# Substitutions in a minibinder designed against HypA

The starting design was an 82-residue minibinder directed at the bacterial hydrogenase maturation factor HypA. All structures and outcomes here were computed, with effects on binding inferred from modelled complexes rather than measured.

Target sequence: MHEFSVVKSLVERVCDELSKQGYARACAVRVRRSSAFSEQALREAFRALTRGTPLQDAELLVETTEHLARCSCGAEHVVHSDDLVGHMFVCPACGAVMEIDEHGDLWLLEVEVEEPGS

Starting design: GILKEFVLEVDGDEYERLRIEADINGYEVKLESYYIISEDGKYSENDEVIKLYDPTKKVENEKIAEQLFEKLIEYYEREYLN

In silico complex, binder last:
Amino acid sequence: MHEFSVVKSLVERVCDELSKQGYARACAVRVRRSSAFSEQALREAFRALTRGTPLQDAELLVETTEHLARCSCGAEHVVHSDDLVGHMFVCPACGAVMEIDEHGDLWLLEVEVEEPGS
Amino acid sequence: GILKEFVLEVDGDEYERLRIEADINGYEVKLESYYIISEDGKYSENDEVIKLYDPTKKVENEKIAEQLFEKLIEYYEREYLN
């Protein structure tokens, strides 16, 4: 599944960077998702993939940008993940089945780290 | 009832189940995605199964439902098998 694969790559990059910088854990991760990228899948994948990592207790902060798609019939739509089955969108204006572009689905914006010790 | 079904297993730890269902309300195209968390990457009765999402699209037209089903199969075969 696309969302799982994207989140896995993000988690690996953040964990690698935390290790290089010497941080034991992060308290928050901020991302930006396309509206066509499932927030539910993002949150479930993040929870599953961060177990036993420096991110396991991090808060996931999600910002959303609108995904615009234009049908061959000329209609333009803001696509939400709830409108899709997989990556397929059925144009409400003409019924054409469209594959939604996957580029720009998820961006890492910020990682907040916790100071070592207590 | 279920009119058509397609199941794809990816690397033994991910399943995509695609179905067309029909009832008195019309046709429904469903996709269920599962990921299995296990120590060895093999599914067992005791492994945690995570349902990542199960988007559903209800359509009144059987032809649109079949087109959607076929395009999804083409997508998954292209992206995961080739």

The binder met the target with a β-sheet and a helix. In the sheet, Glu14, Ser33, Tyr35, Leu52 and Tyr53 gathered around the target's N-terminal Met1 and Phe4, while Glu48 formed a salt bridge with target Arg51. Along the helix, Ile64, Leu68, Lys71 and Leu72 covered a hydrophobic patch made of target Val85, Met88, Val90 and Val97. Farther along, Tyr75 hydrogen-bonded to target His87 and Glu102, and Arg78 paired with target Glu99.

Each step was made on the working design, the best-ranked sequence up to that point, and compared with it.

## 1. I2E

I2E was predicted to strengthen binding and entered the working design. Neither isoleucine nor glutamate held a steady target contact from this binder loop. Elsewhere, binder Glu14 traded its hydrogen bond to the target's Met1 backbone for a salt bridge with Lys8, while binder Glu16 and Ile64 gained contacts with target Met1 and Gly95, respectively. Any benefit was presumably indirect.

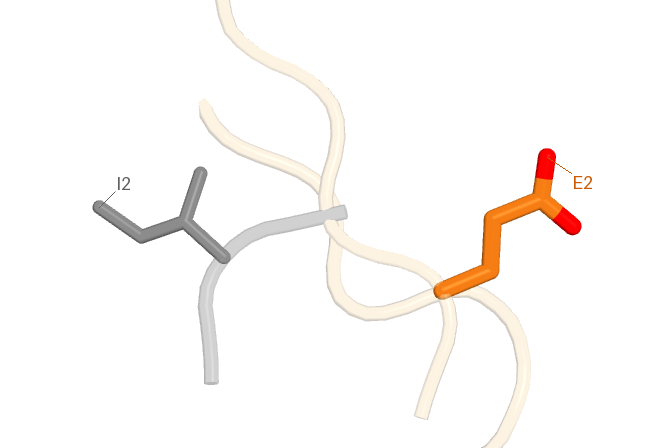
I2E, with the old binder laid onto the new pose and no target residue near enough to draw; close-ups show the old side chain in gray, the new in orange and target residues in blue. Each close-up shows one of several predicted models, with close polar atoms joined by dashes; a bond that most other predictions lack is treated as absent in the text.

## 2. L72T

L72T ranked worse and was dropped. Leu72, in the binder helix, had rested against target Val85 and Met88, which the shorter, polar threonine only grazed. Binder Leu31 gained contact with Val85, and the salt bridge from binder Glu14 to target Lys8 disappeared. Poorer coverage of the hydrophobic patch was a plausible cause.

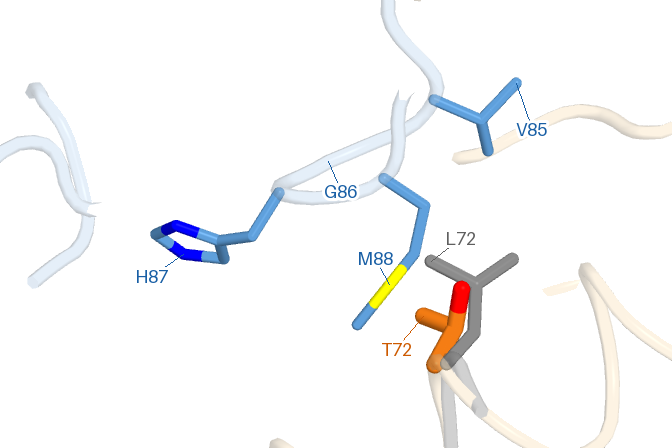
L72T with target Val85, Gly86, His87 and Met88.

## 3. L31Y

L31Y came out behind in the prediction and was not kept. Leu31, on the binder's third strand, had made only marginal contact with target Val85 and Gly86. With tyrosine, the complex could not be modelled reliably, so no new contacts could be assigned. The rigid ring may have been too bulky for this spot.

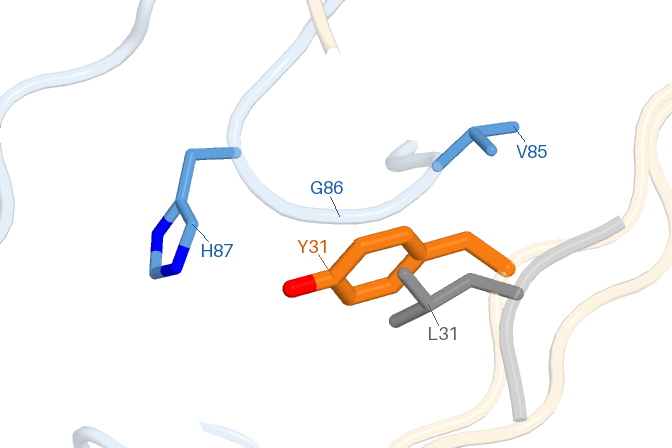
L31Y beside target Val85, Gly86 and His87.

## 4. E48W + L52Y

E48W + L52Y was computed to be unfavorable, and the working design stood. On the binder's fourth strand, Glu48 had paired with target Arg51 and Leu52 had lain against target Phe4. The variant had no dependable placement on the target. Loss of the acidic partner for Arg51 or crowding at position 52 could have been responsible, but the effects could not be separated.

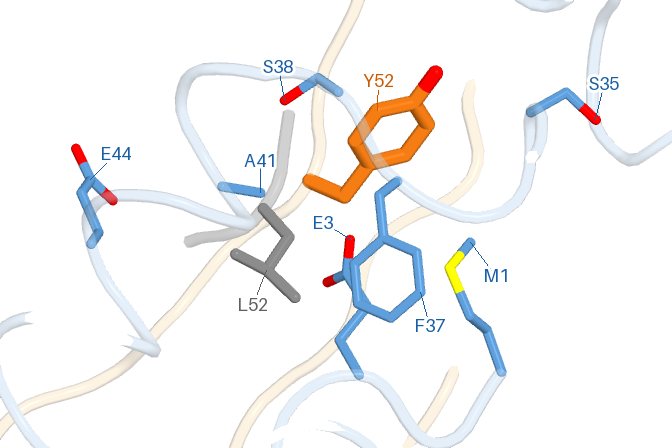
L52Y with target Met1, Glu3, Ser35, Phe37, Ser38, Ala41 and Glu44.

## 5. E16M

E16M left predicted binding about the same and was not adopted. Glu16, on the binder's second strand, had touched target Met1 and hydrogen-bonded to its backbone, whereas methionine made no lasting contact. Binder Glu14 and Tyr76 also lost their links to target Lys8 and His87, while binder Leu31 gained Val85. The hydrogen bond from position 16 appeared dispensable.

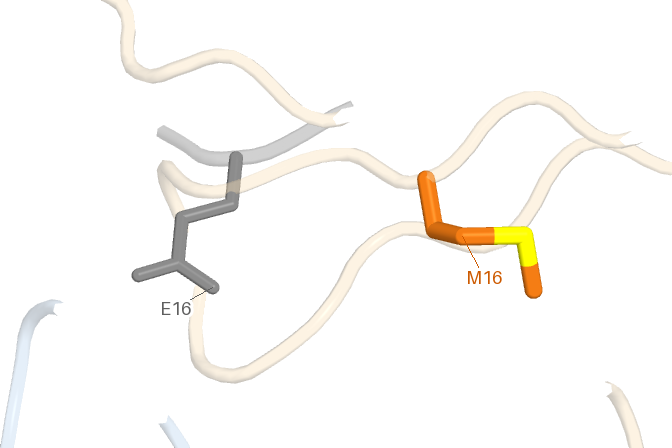
E16M, with the old binder laid onto the new pose and no target residue within drawing range.

## 6. Y76Q

Y76Q came out level in the prediction, so Tyr76 stayed. Its ring had reached from the binder helix to target Gly86 and His87, and glutamine did not sustain these contacts. The binder's salt bridge to target Lys8 lapsed, while binder Val10 and Tyr35 picked up target Phe4 and Ala48, respectively. Either the ring contributed little or these gains offset its loss.

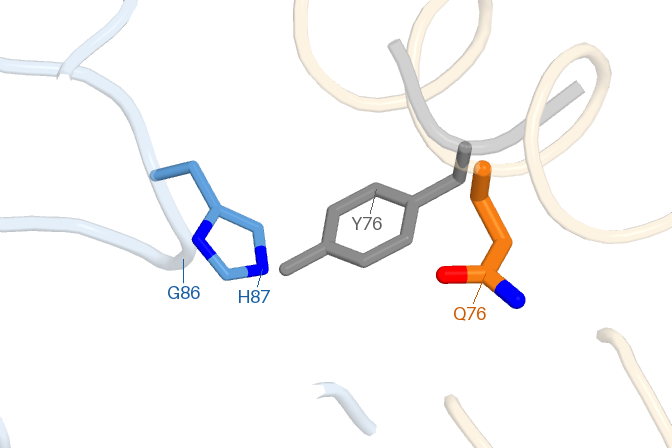
Y76Q next to target Gly86 and His87.

## 7. E16D

E16D made no appreciable difference to the ranking and was set aside. Aspartate kept the negative charge but, being shorter, only brushed target Met1 and lost the hydrogen bond to its backbone. Together with step 5, this suggested that the interface depended little on the side chain at binder position 16.

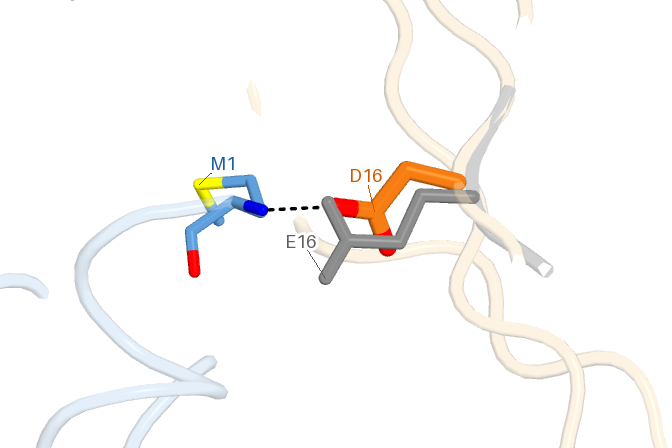
E16D with target Met1.

## 8. L52M

With L52M, the design was less likely to bind, by the model, and leucine was retained. Both side chains contacted target Phe4, so that contact alone did not explain the result. Elsewhere, binder Ile64 lost target Gly95 and binder Tyr80 lost a hydrogen bond to the Met1 backbone, although Leu31 gained target Val85. Branched leucine may have seated the fourth strand more firmly than flexible methionine.

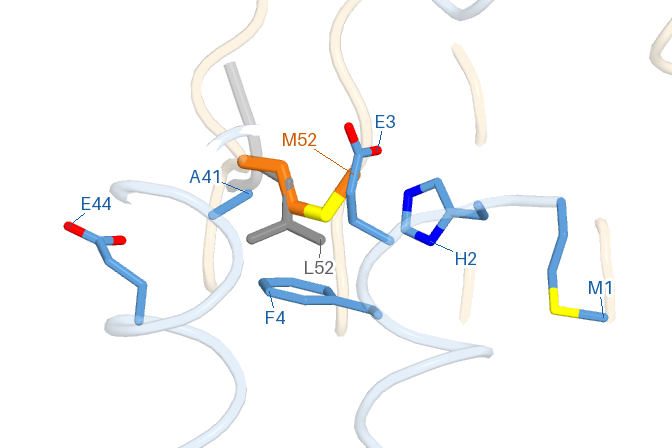
L52M among target Met1, His2, Glu3, Phe4, Ala41 and Glu44.

## 9. I50W

I50W was predicted to weaken binding and was discarded. Ile50, on the binder's fourth strand, had sat against Ala48 of a target helix. Tryptophan found no stable contact, and the binder shifted. Its salt bridges to target Lys8 and Arg51 broke, and binder Glu14 came near the like-charged target Glu3. New contacts with target Ala41 and Gly86 apparently did not compensate. The indole was probably too large to lie against this helix.

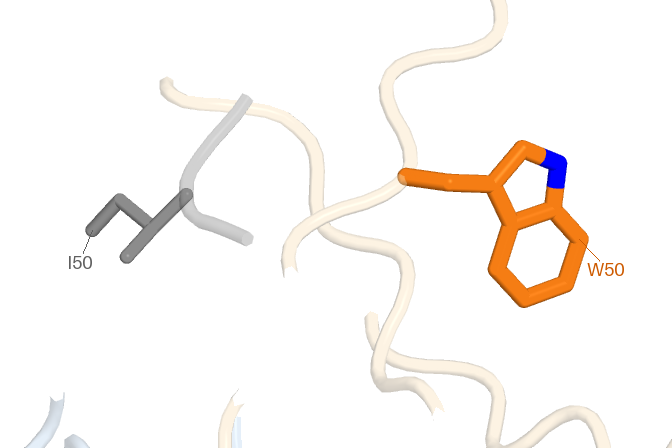
I50W, with the old binder laid onto the new pose and no target residue close enough to show.

## 10. L68F

L68F ranked far worse and was rejected. Leu68 had projected from the binder helix into the hydrophobic surface formed by target Met88, Val90 and Val97. With phenylalanine, no trustworthy binding arrangement emerged. Both residues are nonpolar, so the likely difficulty was size and shape: a flat ring may not fit where a branched aliphatic group did.

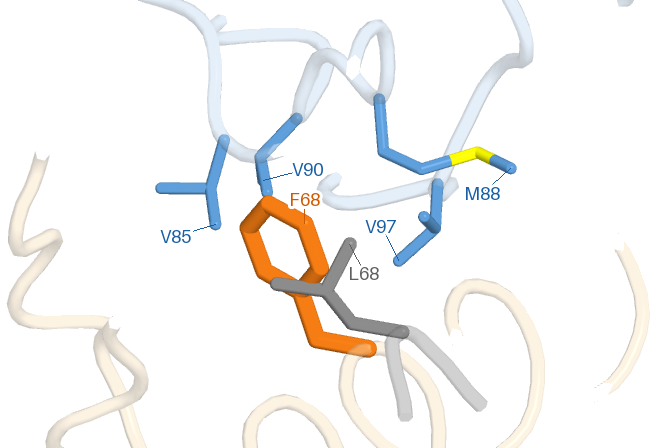
L68F with target Val85, Met88, Val90 and Val97.

## 11. L31K

L31K came out far behind in the prediction, and Leu31 remained. Lysine replaced a residue that only skimmed target Val85 and Gly86, yet the binder could no longer be placed with confidence. Tyrosine had done the same in step 3. Both are longer and more polar than leucine, suggesting that this position needed a compact nonpolar side chain, perhaps partly to support the binder's own fold.

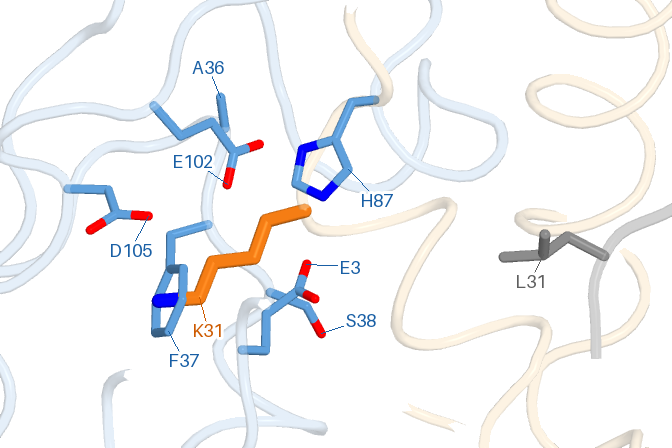
L31K, with the variant laid onto the earlier design's pose, showing target Glu3, Ala36, Phe37, Ser38, His87, Glu102 and Asp105.

## 12. Y35K + P55G

Y35K + P55G was predicted to strengthen binding by a large margin, and both substitutions joined I2E in the working design. On the third strand, Lys35 contacted target Phe4 as tyrosine had, presumably through its aliphatic stem. On the fourth, Pro55 had lightly touched target Leu84 and Val85, and glycine kept only a faint contact with Val85. Binder Glu16 lost its packing against target Met1, and Tyr75 its hydrogen bond to target His87.

These contacts did not explain the gain. Glycine may have relaxed the backbone and lysine may have eased crowding, but this step could not apportion the credit.

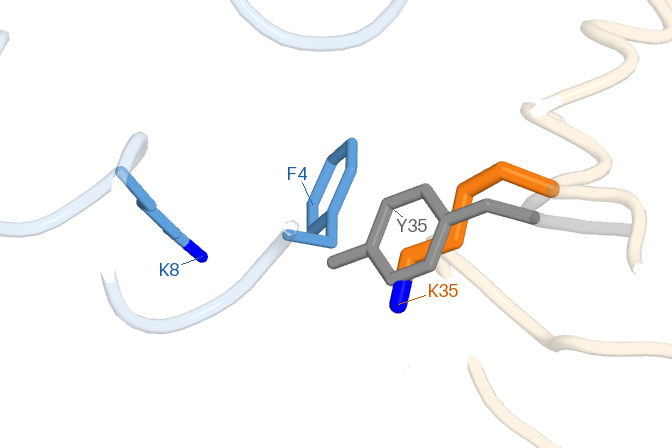
Y35K with target Phe4 and Lys8.

## 13. K51Q

K51Q was computed to be neutral and was not carried forward. Lys51, on the binder's fourth strand, had been at the fringe of target Glu44, and glutamine had no persistent target contact. The opposite charges had not formed a salt bridge, which may be why removing one cost nothing evident.

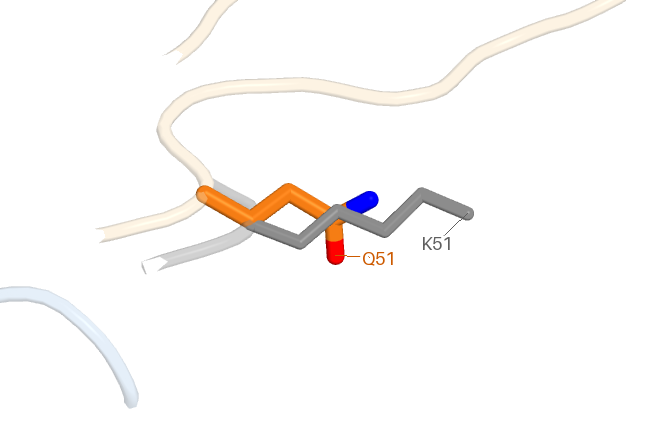
K51Q, with no target residue near enough to be drawn.

## 14. I50Q

I50Q ranked worse, leaving the working design unchanged. Glutamine contacted target Phe4 instead of Ala48, and the binder moved. Binder Glu14 lost target Lys8, and binder Glu16 and Ser33 lost Met1, although Tyr75 regained its hydrogen bond to target His87. As tryptophan had also displaced the binder, position 50 seemed to need a side chain that was both modest in size and nonpolar.

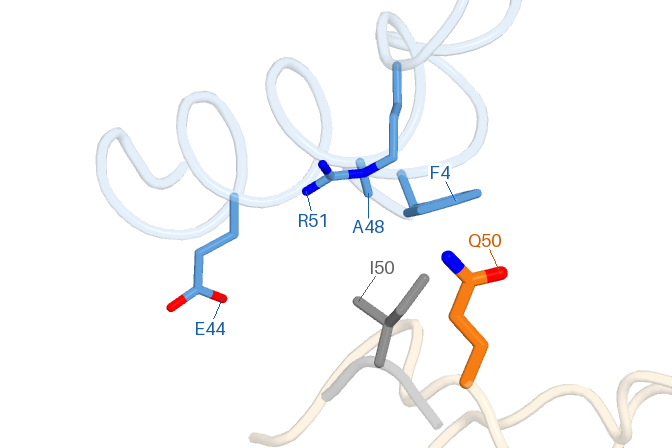
I50Q with target Phe4, Glu44, Ala48 and Arg51.

## 15. E14D

E14D neither strengthened nor weakened predicted binding appreciably, and glutamate was kept. From the binder's second strand, Glu14 had formed a salt bridge with target Lys8, while the shorter aspartate held no regular target contact. The ion pair therefore appeared to contribute little, as is common for salt bridges exposed to water.

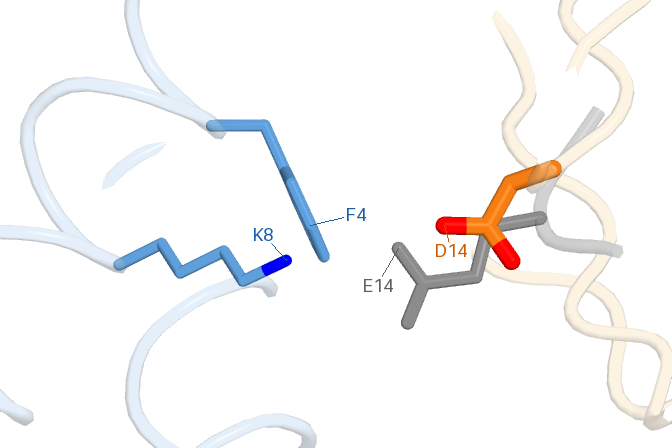
E14D near target Phe4 and Lys8.

## 16. I50V + L72V

I50V + L72V ranked about even with the working design and was not taken up. Val50 lost target Ala48 and only grazed Glu44, but binder Ile37 took over the Ala48 contact. Val72 preserved contact with target Val85 and Met88. Binder Glu14 moved from target Lys8 to Met1, which Glu16 and Ser33 released.

Valine resembles threonine in shape, so the contrast with step 2 pointed to polarity as the problem at position 72, although the background differed and two residues changed here.

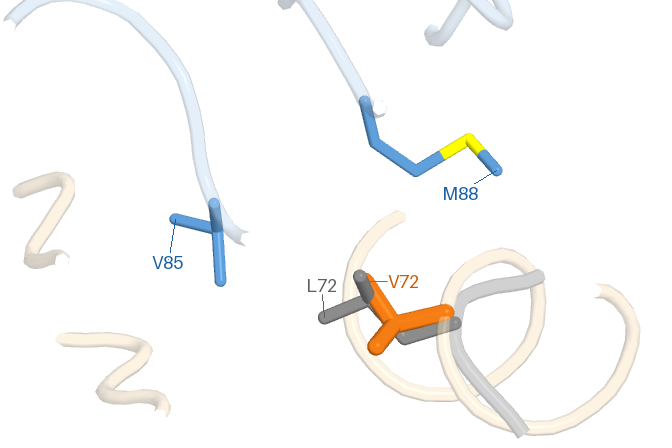
L72V against target Val85 and Met88.

## 17. K35Y

K35Y was computed to be unfavorable, so Lys35 was retained. This substitution restored the original tyrosine while leaving Gly55 in place, showing that lysine itself contributed to the working design's ranking. Both residues touched target Phe4, and the contacts offered no explanation. A slender, flexible chain may simply have fitted better beside that ring.

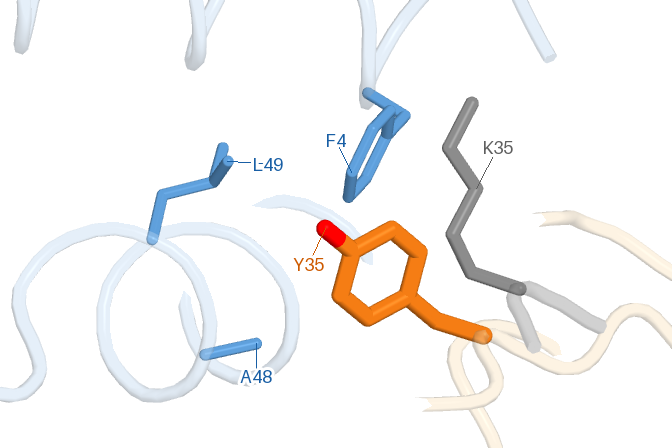
K35Y with target Phe4, Ala48 and Leu49.

## 18. R78K

R78K made binding less likely, by the model, and was dropped. Arg78, in the binder helix, had formed a salt bridge with target Glu99. Lysine kept the charge but not the contact, and a new hydrogen bond from binder Tyr53 to the target's Leu84 backbone did not make up the difference. Arginine's longer reach and broad guanidinium group probably suited the carboxylate better.

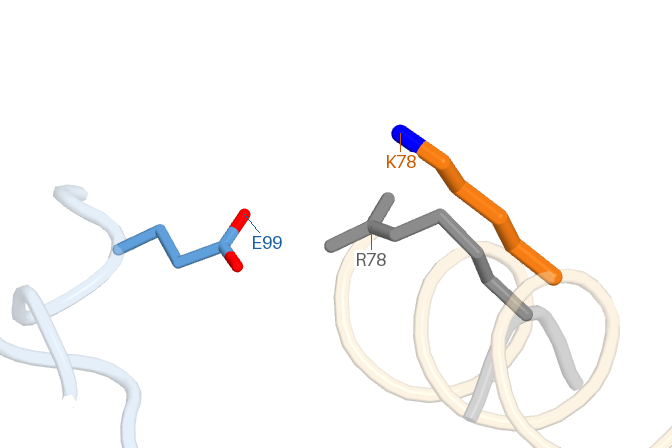
R78K with target Glu99.

## 19. S33K

S33K came out ahead in the prediction and was added to the working design. Ser33, on the third strand, had contacted only target Met1. Lysine kept that contact, lay along target Glu3 and formed a salt bridge with it, and hydrogen-bonded to the backbone of target Ala36.

The binder shifted, bringing its Glu14, Ile50 and Lys51 against target Met1, Ala45 and Ala41, respectively. The Lys8 salt bridge was lost, as were the links from binder Glu16 and Tyr53 to Met1. A long cationic side chain plausibly complemented a site offering both an acid and a backbone carbonyl.

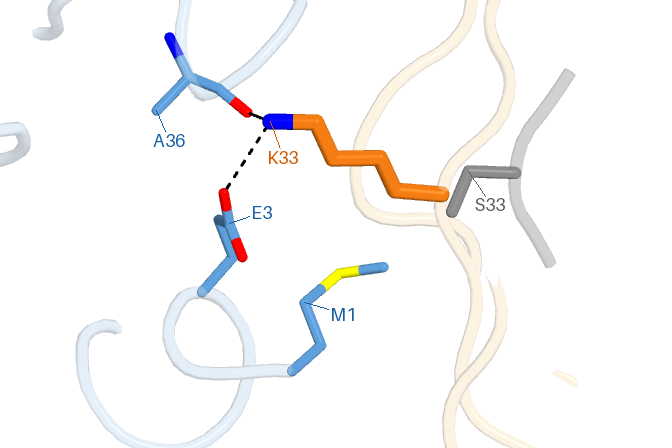
S33K with target Met1, Glu3 and Ala36.

## The final design

The best design overall carried I2E + S33K + Y35K + P55G. It ranked far better than the starting design, and its interface was predicted with confidence.

Final design: GELKEFVLEVDGDEYERLRIEADINGYEVKLEKYKIISEDGKYSENDEVIKLYDGTKKVENEKIAEQLFEKLIEYYEREYLN

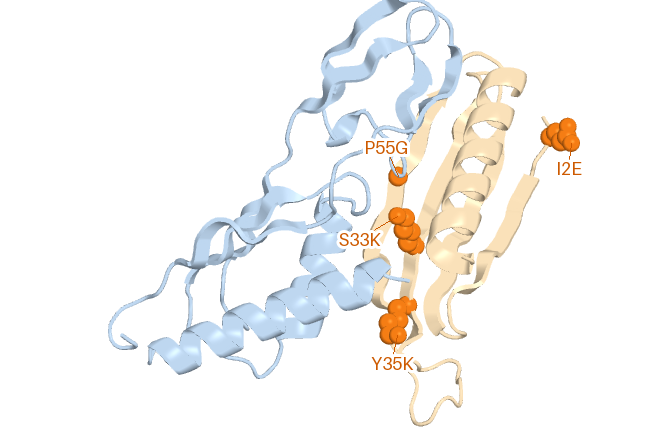
The whole final complex, with the target in pale blue, the binder in pale orange and side chains that differ from the start as orange spheres.

## What the target wants from a binder

At the target's Val85, Met88 and Val97 patch, the predictions favored aliphatic side chains on the binder helix: leucine at 68, and leucine or possibly valine at 72. Leucine was also preferred at 31, beside Val85. Next to the patch, arginine at 78 served target Glu99 better than lysine. Tyr75 lay against target His87 and Met88, but was never varied.

Around the target's N-terminus, the predictions favored lysine at 33 for Glu3 and the Ala36 backbone, lysine at 35 and leucine at 52 beside Phe4, and a compact aliphatic residue at 50 against Ala45 and Ala48. In the final model, binder Leu52 and Asp54 also made backbone hydrogen bonds with target Ser38, Tyr53 lay along the target's Ser35–Ser38 loop, and Glu48 paired with target Arg51, though the value of these contacts was not tested separately. Glu2 helped without steady target contact, Gly55 was never assessed on its own against proline, and positions 14, 16, 51 and 76 tolerated the substitutions tried.

The predictions argued against larger aromatic replacements at 31, 50 and 68, and against polar or charged ones at 31, 50 and 72. Even conservative exchanges, methionine at 52 and lysine at 78, were computed to weaken binding, suggesting that shape and reach mattered alongside hydrophobicity and charge.